# Designing a minibinder against the biphenyl dioxygenase ferredoxin

The target was the ferredoxin subunit of a bacterial biphenyl dioxygenase system, a small iron-sulfur electron carrier. The binder was a helical miniprotein of 84 residues.

Target sequence: MKFTRVCDRRDVPEGEALKVESGGTSVAIFNVDGELFATQDRCTHGDWSLSDGGYLEGDVVECSLHMGKFCVRTGKVKSPPPCEALKIFPIRIEDNDVLVDFEAGYLAP

Starting binder sequence: ESLEEFIRRLLPIKKELLALIDEGRYREVERILEEALRENASRELTEEVMREYRASMGDEARARRVVIGAFHALYRAAYERSLQ

Predicted complex (target, then binder):
Amino acid sequence: MKFTRVCDRRDVPEGEALKVESGGTSVAIFNVDGELFATQDRCTHGDWSLSDGGYLEGDVVECSLHMGKFCVRTGKVKSPPPCEALKIFPIRIEDNDVLVDFEAGYLAP
Amino acid sequence: ESLEEFIRRLLPIKKELLALIDEGRYREVERILEEALRENASRELTEEVMREYRASMGDEARARRVVIGAFHALYRAAYERSLQ
């Protein structure tokens, strides 16, 4: 595990998302009821930022380009047109520091 | 104008409004938001959002939610038009 500090947890208000990057990998961090989840930032249907161009409602993010939906907890597709899940990333909070392992993106079982 | 071009044009405006809310510049947000909605949304949507925004002034979390929701409504409406 190679965790990198990416932001303060207060930089991601409830119901919002933040793009973080390291080494050419972009990750979206979502705040769902005070809990943080990390997915790949790019929609799997099109090259579109979910943190900038998505809409988070509950634990589901909707891509604004074609209205595909994903669960941010698992990366799984909730609604077409996407047919591939998002990679999710290990994330943890130490005090107020948010840490992500950008090398450990994976597909939930 | 394609849907992608529309969204790419509006995204910087949304980001600017959220930054202004963080700075407590609620009246400047009001002016910019209303102008963006009048140029890009129906009269009904514009009036509804501006009513909600004015009620949220001074409440940062609520104001942010109104702005985010307004832009989502714009994107949704544009998407629905592109299907017709």

The site combined strand residues of the target (G15, E16, G54, Y55, E62 and M67) with loop residues (D47, W48, D52, G53, S64, L65, H66 and P81), mixing acidic groups with aromatic and aliphatic surfaces. Binder helix 1 lay against the target's W48, D52, S64 and L65, while helix 4 ran from E16 past Y55 and E62 to H66 and M67.

All structures and binding outcomes here were computed, and none was tested experimentally. Each variant was made from the best design so far, the incumbent, and compared with it. Substitutions always refer to the binder.

## I7M and I68L

In helix 1, I7 touched target W48 and S64; in helix 4, I68 touched target E16 and Y55. Replacing both was predicted to be neutral, and the starting design stayed. M7 also reached target L65, while L68 lost Y55. Both substitutions kept hydrophobic character, which may explain the tolerance.

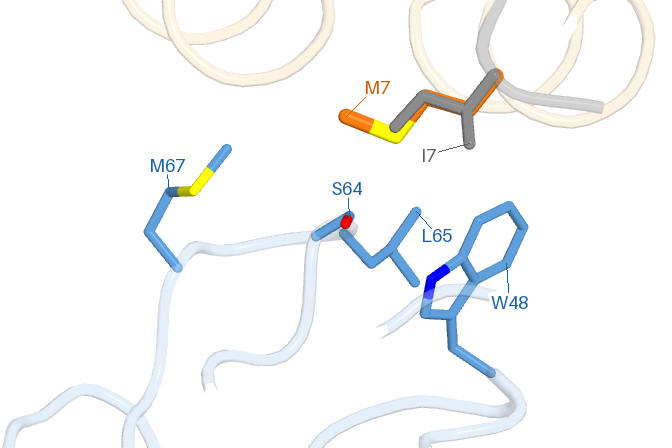
I7M beside target W48, S64, L65 and M67, with the old side chain gray, the new one orange and target residues blue. Only one of the repeated predictions is pictured each time, with dashes for its possible hydrogen bonds; only those that persist from model to model count as bonds in the text.

## R64Y, H72T and R76Y

R64 formed a salt bridge with target E16. H72 and R76 both engaged target E62, by a hydrogen bond and a salt bridge respectively, and rested against Y55 and M67. The variant was predicted to bind far worse and was dropped. It could not be placed reliably on the target, plausibly because acidic residues had lost their partners.

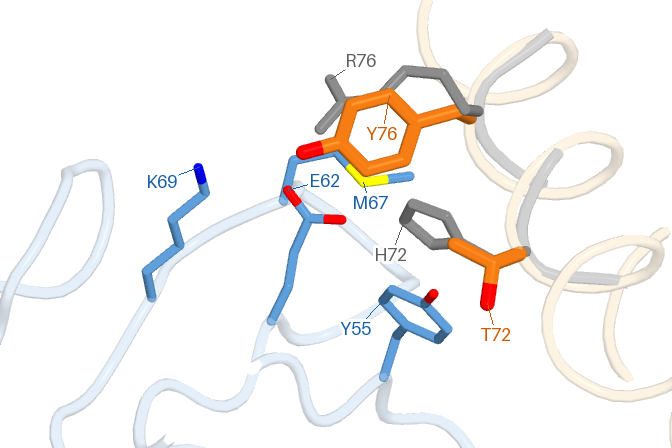
H72T and R76Y, superimposed on the earlier design's pose, near target Y55, E62, M67 and K69.

## L11W, H72Y and R76L

L11 lay against target D52 from helix 1, while H72 and R76 converged on target E62. This combination underperformed severely in silico and was discarded. No trustworthy binding geometry emerged, leaving both the tryptophan's bulk and the loss of charge near E62 as possible causes.

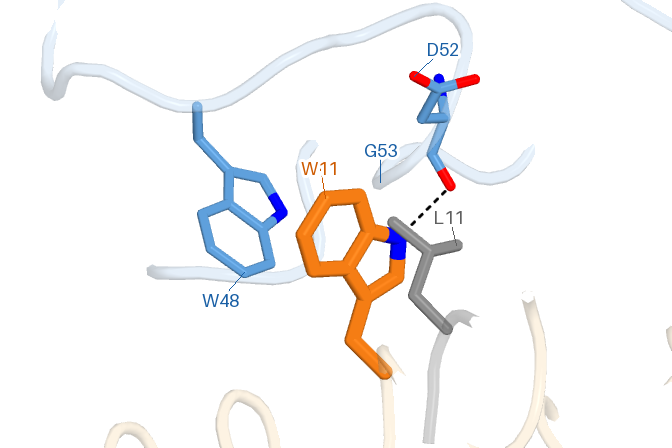
L11W with target W48, D52 and G53.

## I68L

I68, which contacted target E16 and Y55, was now replaced alone. The substitution was predicted to be harmless but was not retained. Leucine kept only E16, suggesting that contact with Y55 from this position was dispensable.

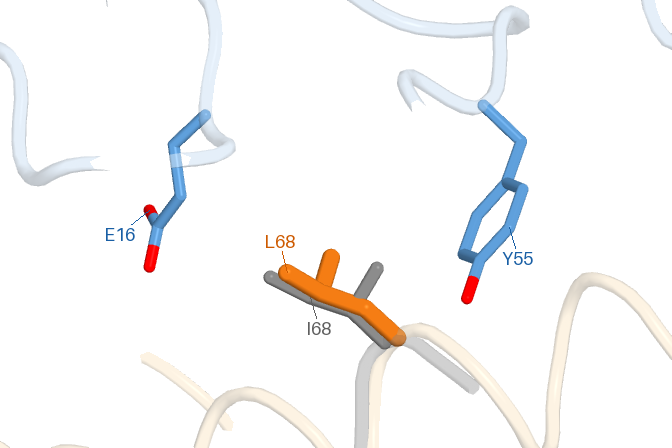
I68L beside target E16 and Y55.

## I68R

The same isoleucine beside target E16 and Y55 became arginine. Predicted binding was essentially unchanged, so the incumbent stood. R68 touched both residues and hydrogen-bonded to the backbone of target G15, but formed no salt bridge with E16. Perhaps the new bond only repaid the cost of ordering a long side chain.

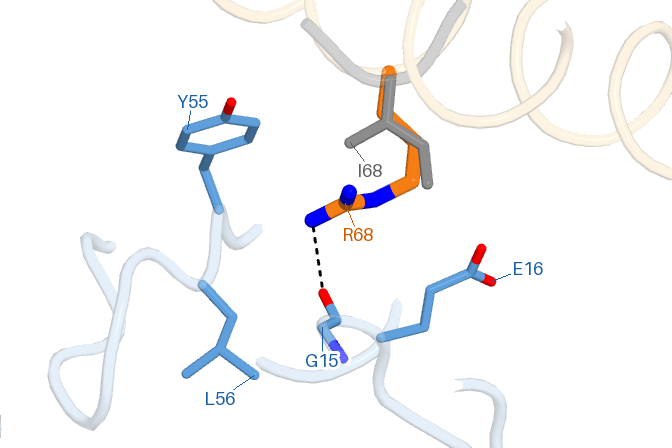
I68R among target G15, E16, Y55 and L56.

## I7Q and I68K

Both isoleucines became polar: I7, against target W48 and S64, and I68, against target E16 and Y55. The variant was predicted to bind better and became the incumbent.

Q7 contacted target W48 and L65 and hydrogen-bonded to the backbone of S64 and L65. K68 kept Y55, formed a salt bridge with target E16 and bonded to the G15 backbone. Binder L11 also gained contact with W48. An amide suits exposed loop backbone, and an amine suits a carboxylate, so either substitution or both could have supplied the gain.

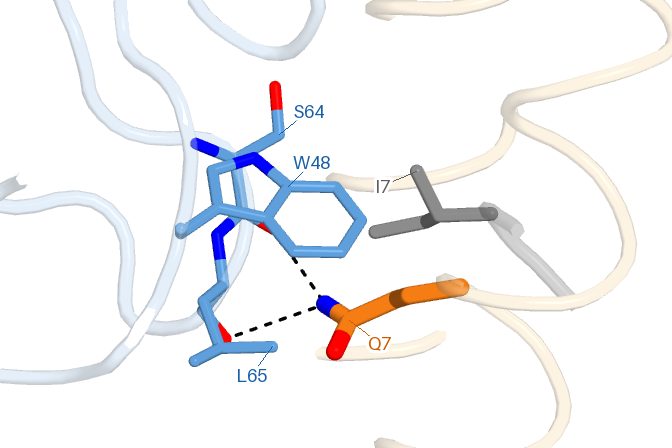
I7Q with target W48, S64 and L65.

## G69A

G69 in helix 4 only grazed target Y55. Adding a methyl group was predicted to be neutral, and glycine stayed. Alanine's contact with the ring was just as marginal, consistent with the lack of effect.

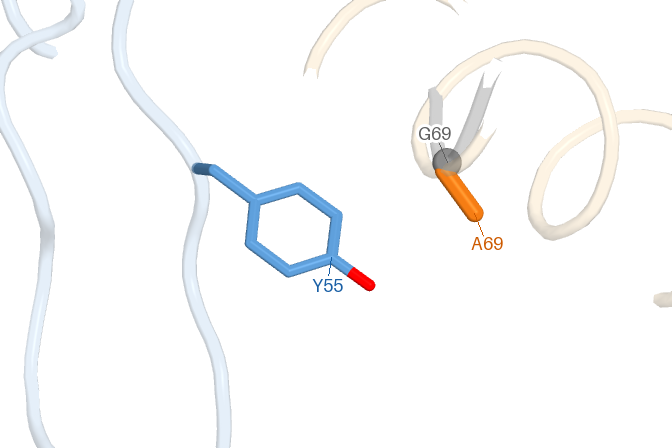
G69A next to target Y55.

## R64I and R76W

R64 and R76 formed salt bridges with target E16 and E62 respectively. Their replacement was predicted to impair binding greatly and was rejected. I64 hardly reached E16, although W76 hydrogen-bonded to E62 and still touched target M67. Binder Q7 and K68 also lost their bonds to the backbone of target L65 and G15. Neutral side chains apparently could not make up for the lost charge pairing.

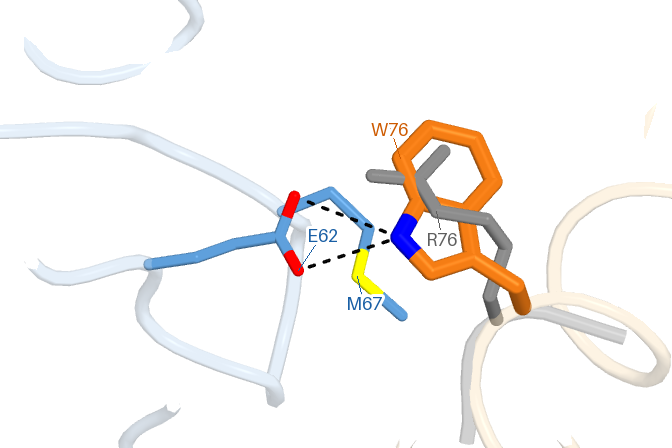
R76W with target E62 and M67.

## L3Y and E4M

Near the start of helix 1, L3 brushed target L65 and E4 rested against it. The pair was predicted to be deleterious, leaving the incumbent in place. Both new residues contacted L65, and Y3 hydrogen-bonded to the backbone of target S64, so the contacts did not explain the decline.

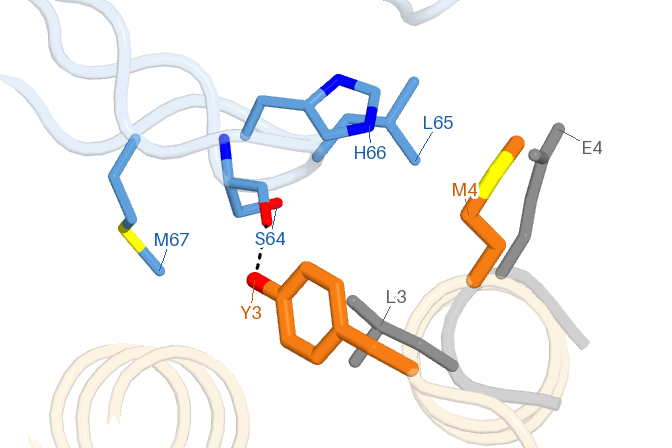
L3Y and E4M alongside target S64, L65, H66 and M67.

## K14Y, H72W and R76E

K14 in helix 1 hydrogen-bonded to the backbone of target D52, and H72 and R76 held target E62. Predicted to be very harmful, these substitutions were abandoned. The modelled complex was too uncertain to yield contacts. Repulsion between binder E76 and target E62 was one candidate cause, inseparable from the two large aromatic replacements.

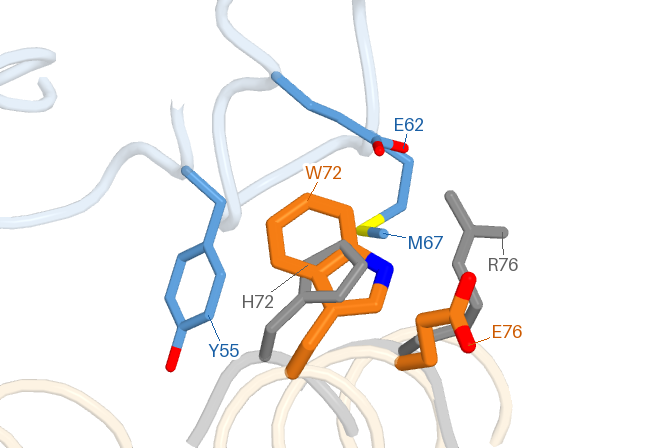
H72W and R76E with target Y55, E62 and M67.

## K68T and Y79S

K68 engaged target G15, E16 and Y55, while Y79, late in helix 4, covered target H66 and M67. The variant underperformed the incumbent by a wide margin in silico and was set aside. T68 retained only Y55, and S79 only M67. The shorter side chains probably sacrificed both polar bonding and buried surface.

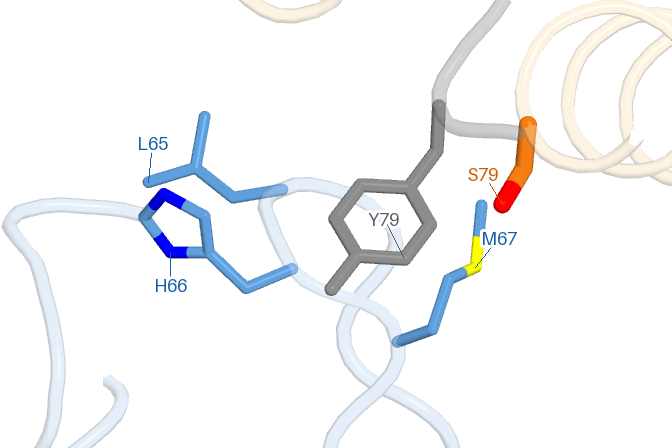
Y79S near target L65, H66 and M67.

## L11Y

L11 sat against target W48 and D52. This single substitution was predicted to be strongly deleterious, so leucine remained. Y11 lost W48, binder K15 lost its salt bridge with D52, and binder K68 lost its bond to target G15. The larger, rigid ring probably fitted poorly and disturbed the surrounding interface.

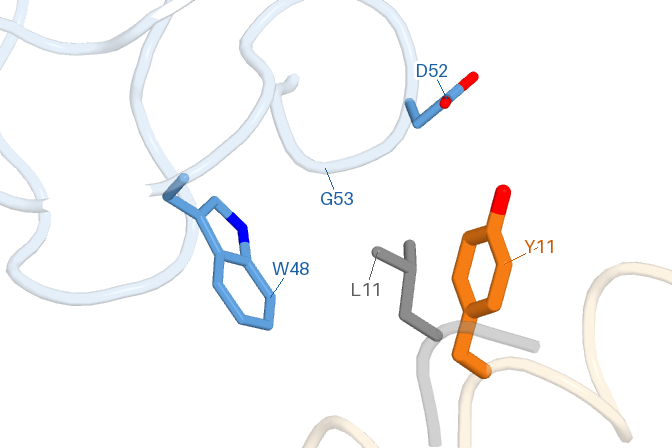
L11Y beside target W48, D52 and G53.

## Y75H

Y75 in helix 4 contacted target S64. The histidine variant outperformed the incumbent in silico and replaced it. H75 touched target Y55 and M67 as well as S64. Elsewhere, binder E4 gained a hydrogen bond to target H66 and binder L11 reached target G53, although K68 lost its bond to target G15. The smaller ring may have let both helices settle more closely onto the site.

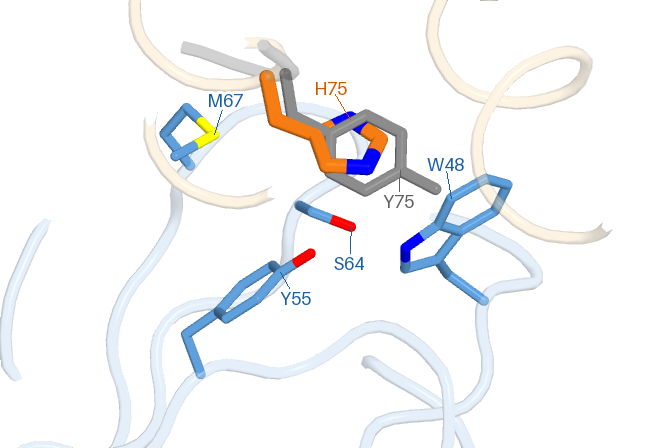
Y75H among target W48, Y55, S64 and M67.

## L11M and H75Y

L11 now contacted target W48, D52 and G53, and H75 contacted target Y55, S64 and M67. The variant was predicted to bind much worse and was not kept. M11 preserved leucine's partners, but Y75 reached only S64, and hydrogen bonds from binder E4 and K14 to target H66 and Y55 disappeared. Undoing the previous substitution probably contributed, while methionine's share remained unknown.

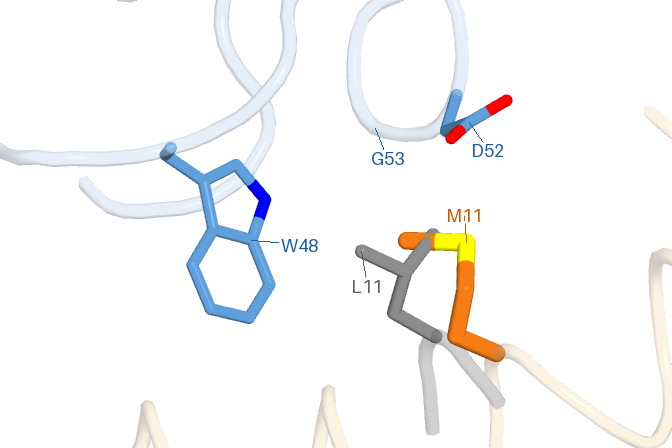
L11M with target W48, D52 and G53.

## E48R, G69A and A77R

Binder E48 in helix 3, like G69 and A77 in helix 4, had no persistent contact with the target. Together the substitutions were predicted to improve binding, and all three were carried forward.

A69 and K68 now rested against target Y55, while binder K14 and H75 lost their interactions with it. Neither arginine made a lasting contact, but the added positive charge may have suited the acidic site at a distance. Since G69A alone had been neutral in an earlier incumbent, its new contact could not simply be given the credit.

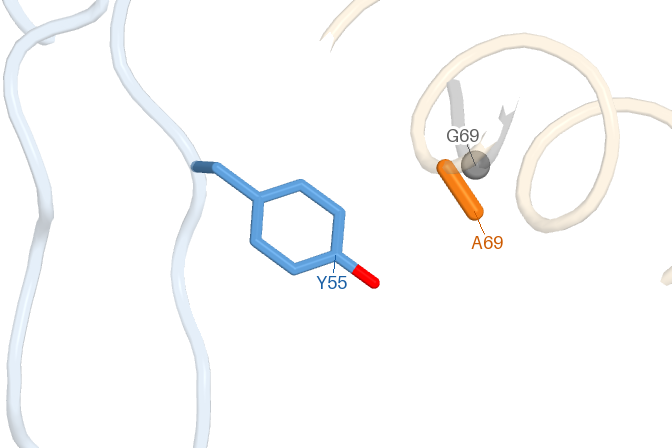
G69A and target Y55.

## L3F and F71M

L3 lay at the fringe of target L65 and H66, and F71 in helix 4 had no consistent target partner. The pair was predicted to be neutral and was not adopted. M71 stayed out of contact. F3 settled against L65 and H66 as binder E4 lost both, suggesting an even exchange between neighbors.

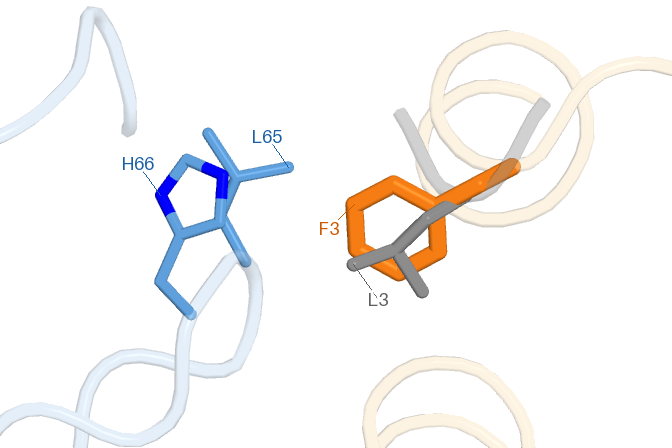
L3F beside target L65 and H66.

## R76P and Y79E

R76 paired with target E62 and touched M67, while Y79 lay against target H66 and M67. These substitutions were predicted to impair binding severely, and the incumbent stood. Neither new residue held a target contact, and binder Q7 lost its bonds to the backbone of target S64 and L65. Proline may have distorted helix 4, and glutamate was probably a poor replacement for an aromatic surface.

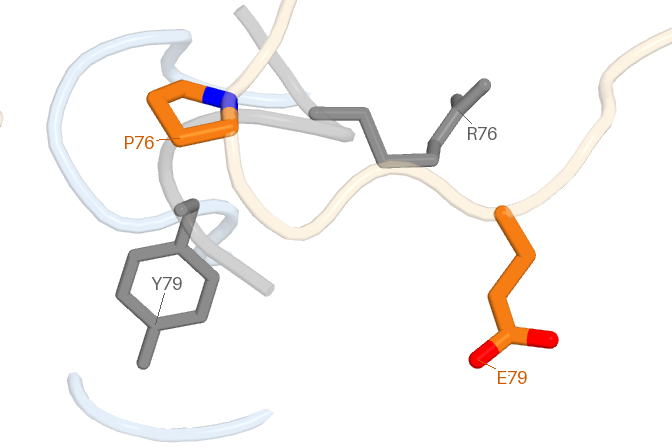
Y79E and R76P, with the old binder superimposed on the new pose.

## E60R, A69G and H75F

In helix 4, E60 had no regular target contact, A69 touched target Y55, and H75 touched target S64. The variant was predicted to bind worse and was discarded. R60 found no partner, G69 scarcely met Y55, and F75 kept S64. Binder E4 lost target H66, as it had when tyrosine returned at position 75, hinting that larger rings there shifted the fit. Glycine may also have weakened the helix.

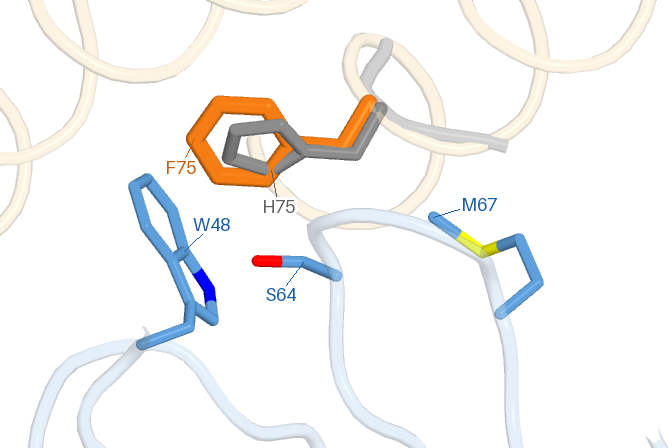
H75F with target W48, S64 and M67.

## R8M

R8 in helix 1 leaned against target W48. Methionine was predicted to be harmless, though no better, so arginine stayed. M8 kept the contact, suggesting that the tryptophan needed an aliphatic surface here more than a charge.

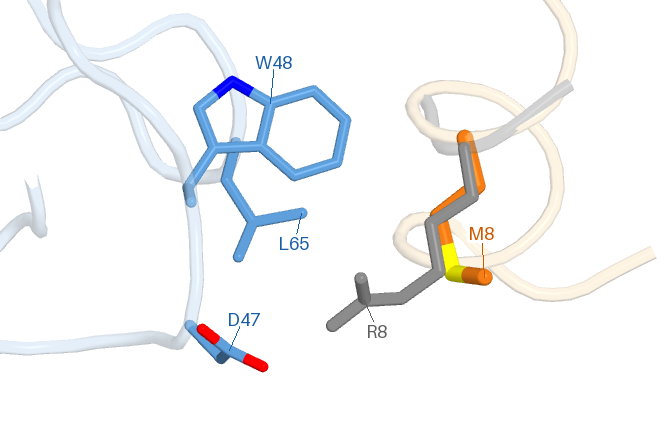
R8M near target D47, W48 and L65.

## The final design

The best design carried I7Q, E48R, I68K, G69A, Y75H and A77R. It was predicted to bind far better than the start, with a confidently modelled interface.

Final binder sequence: ESLEEFQRRLLPIKKELLALIDEGRYREVERILEEALRENASRELTERVMREYRASMGDEARARRVVKAAFHALHRRAYERSLQ

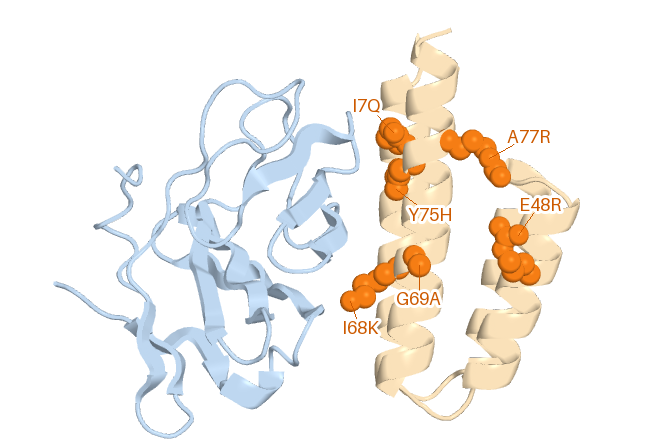
The final complex, with the target pale blue, the binder pale orange and side chains that differ from the start as orange spheres.

## What this target wants from a binder

The predictions favored positive side chains opposite the target's acids: binder K15 at D52, R64 and K68 at E16, and R76 at E62, supported by a hydrogen bond from binder H72. Every variant that replaced R76 fared far worse, although each also changed something else. Extra positive charge was no guarantee, since I68R was neutral and the variant containing E60R declined.

Along the target's loops, the favored design offered Q7 for backbone hydrogen bonds, L11 against target W48, a compact H75 beside target S64, and an aromatic Y79 over target H66 and M67. Single substitutions supported leucine over tyrosine at position 11 and histidine over tyrosine at 75, whereas Q7 and K68 were supported only as a pair. Binder positions 8 and 68 tolerated some variety.

The predictions argued against large rings at binder positions 11 and 75, shortening 68 and 79 together, and removing or reversing the charges facing target E16 and E62.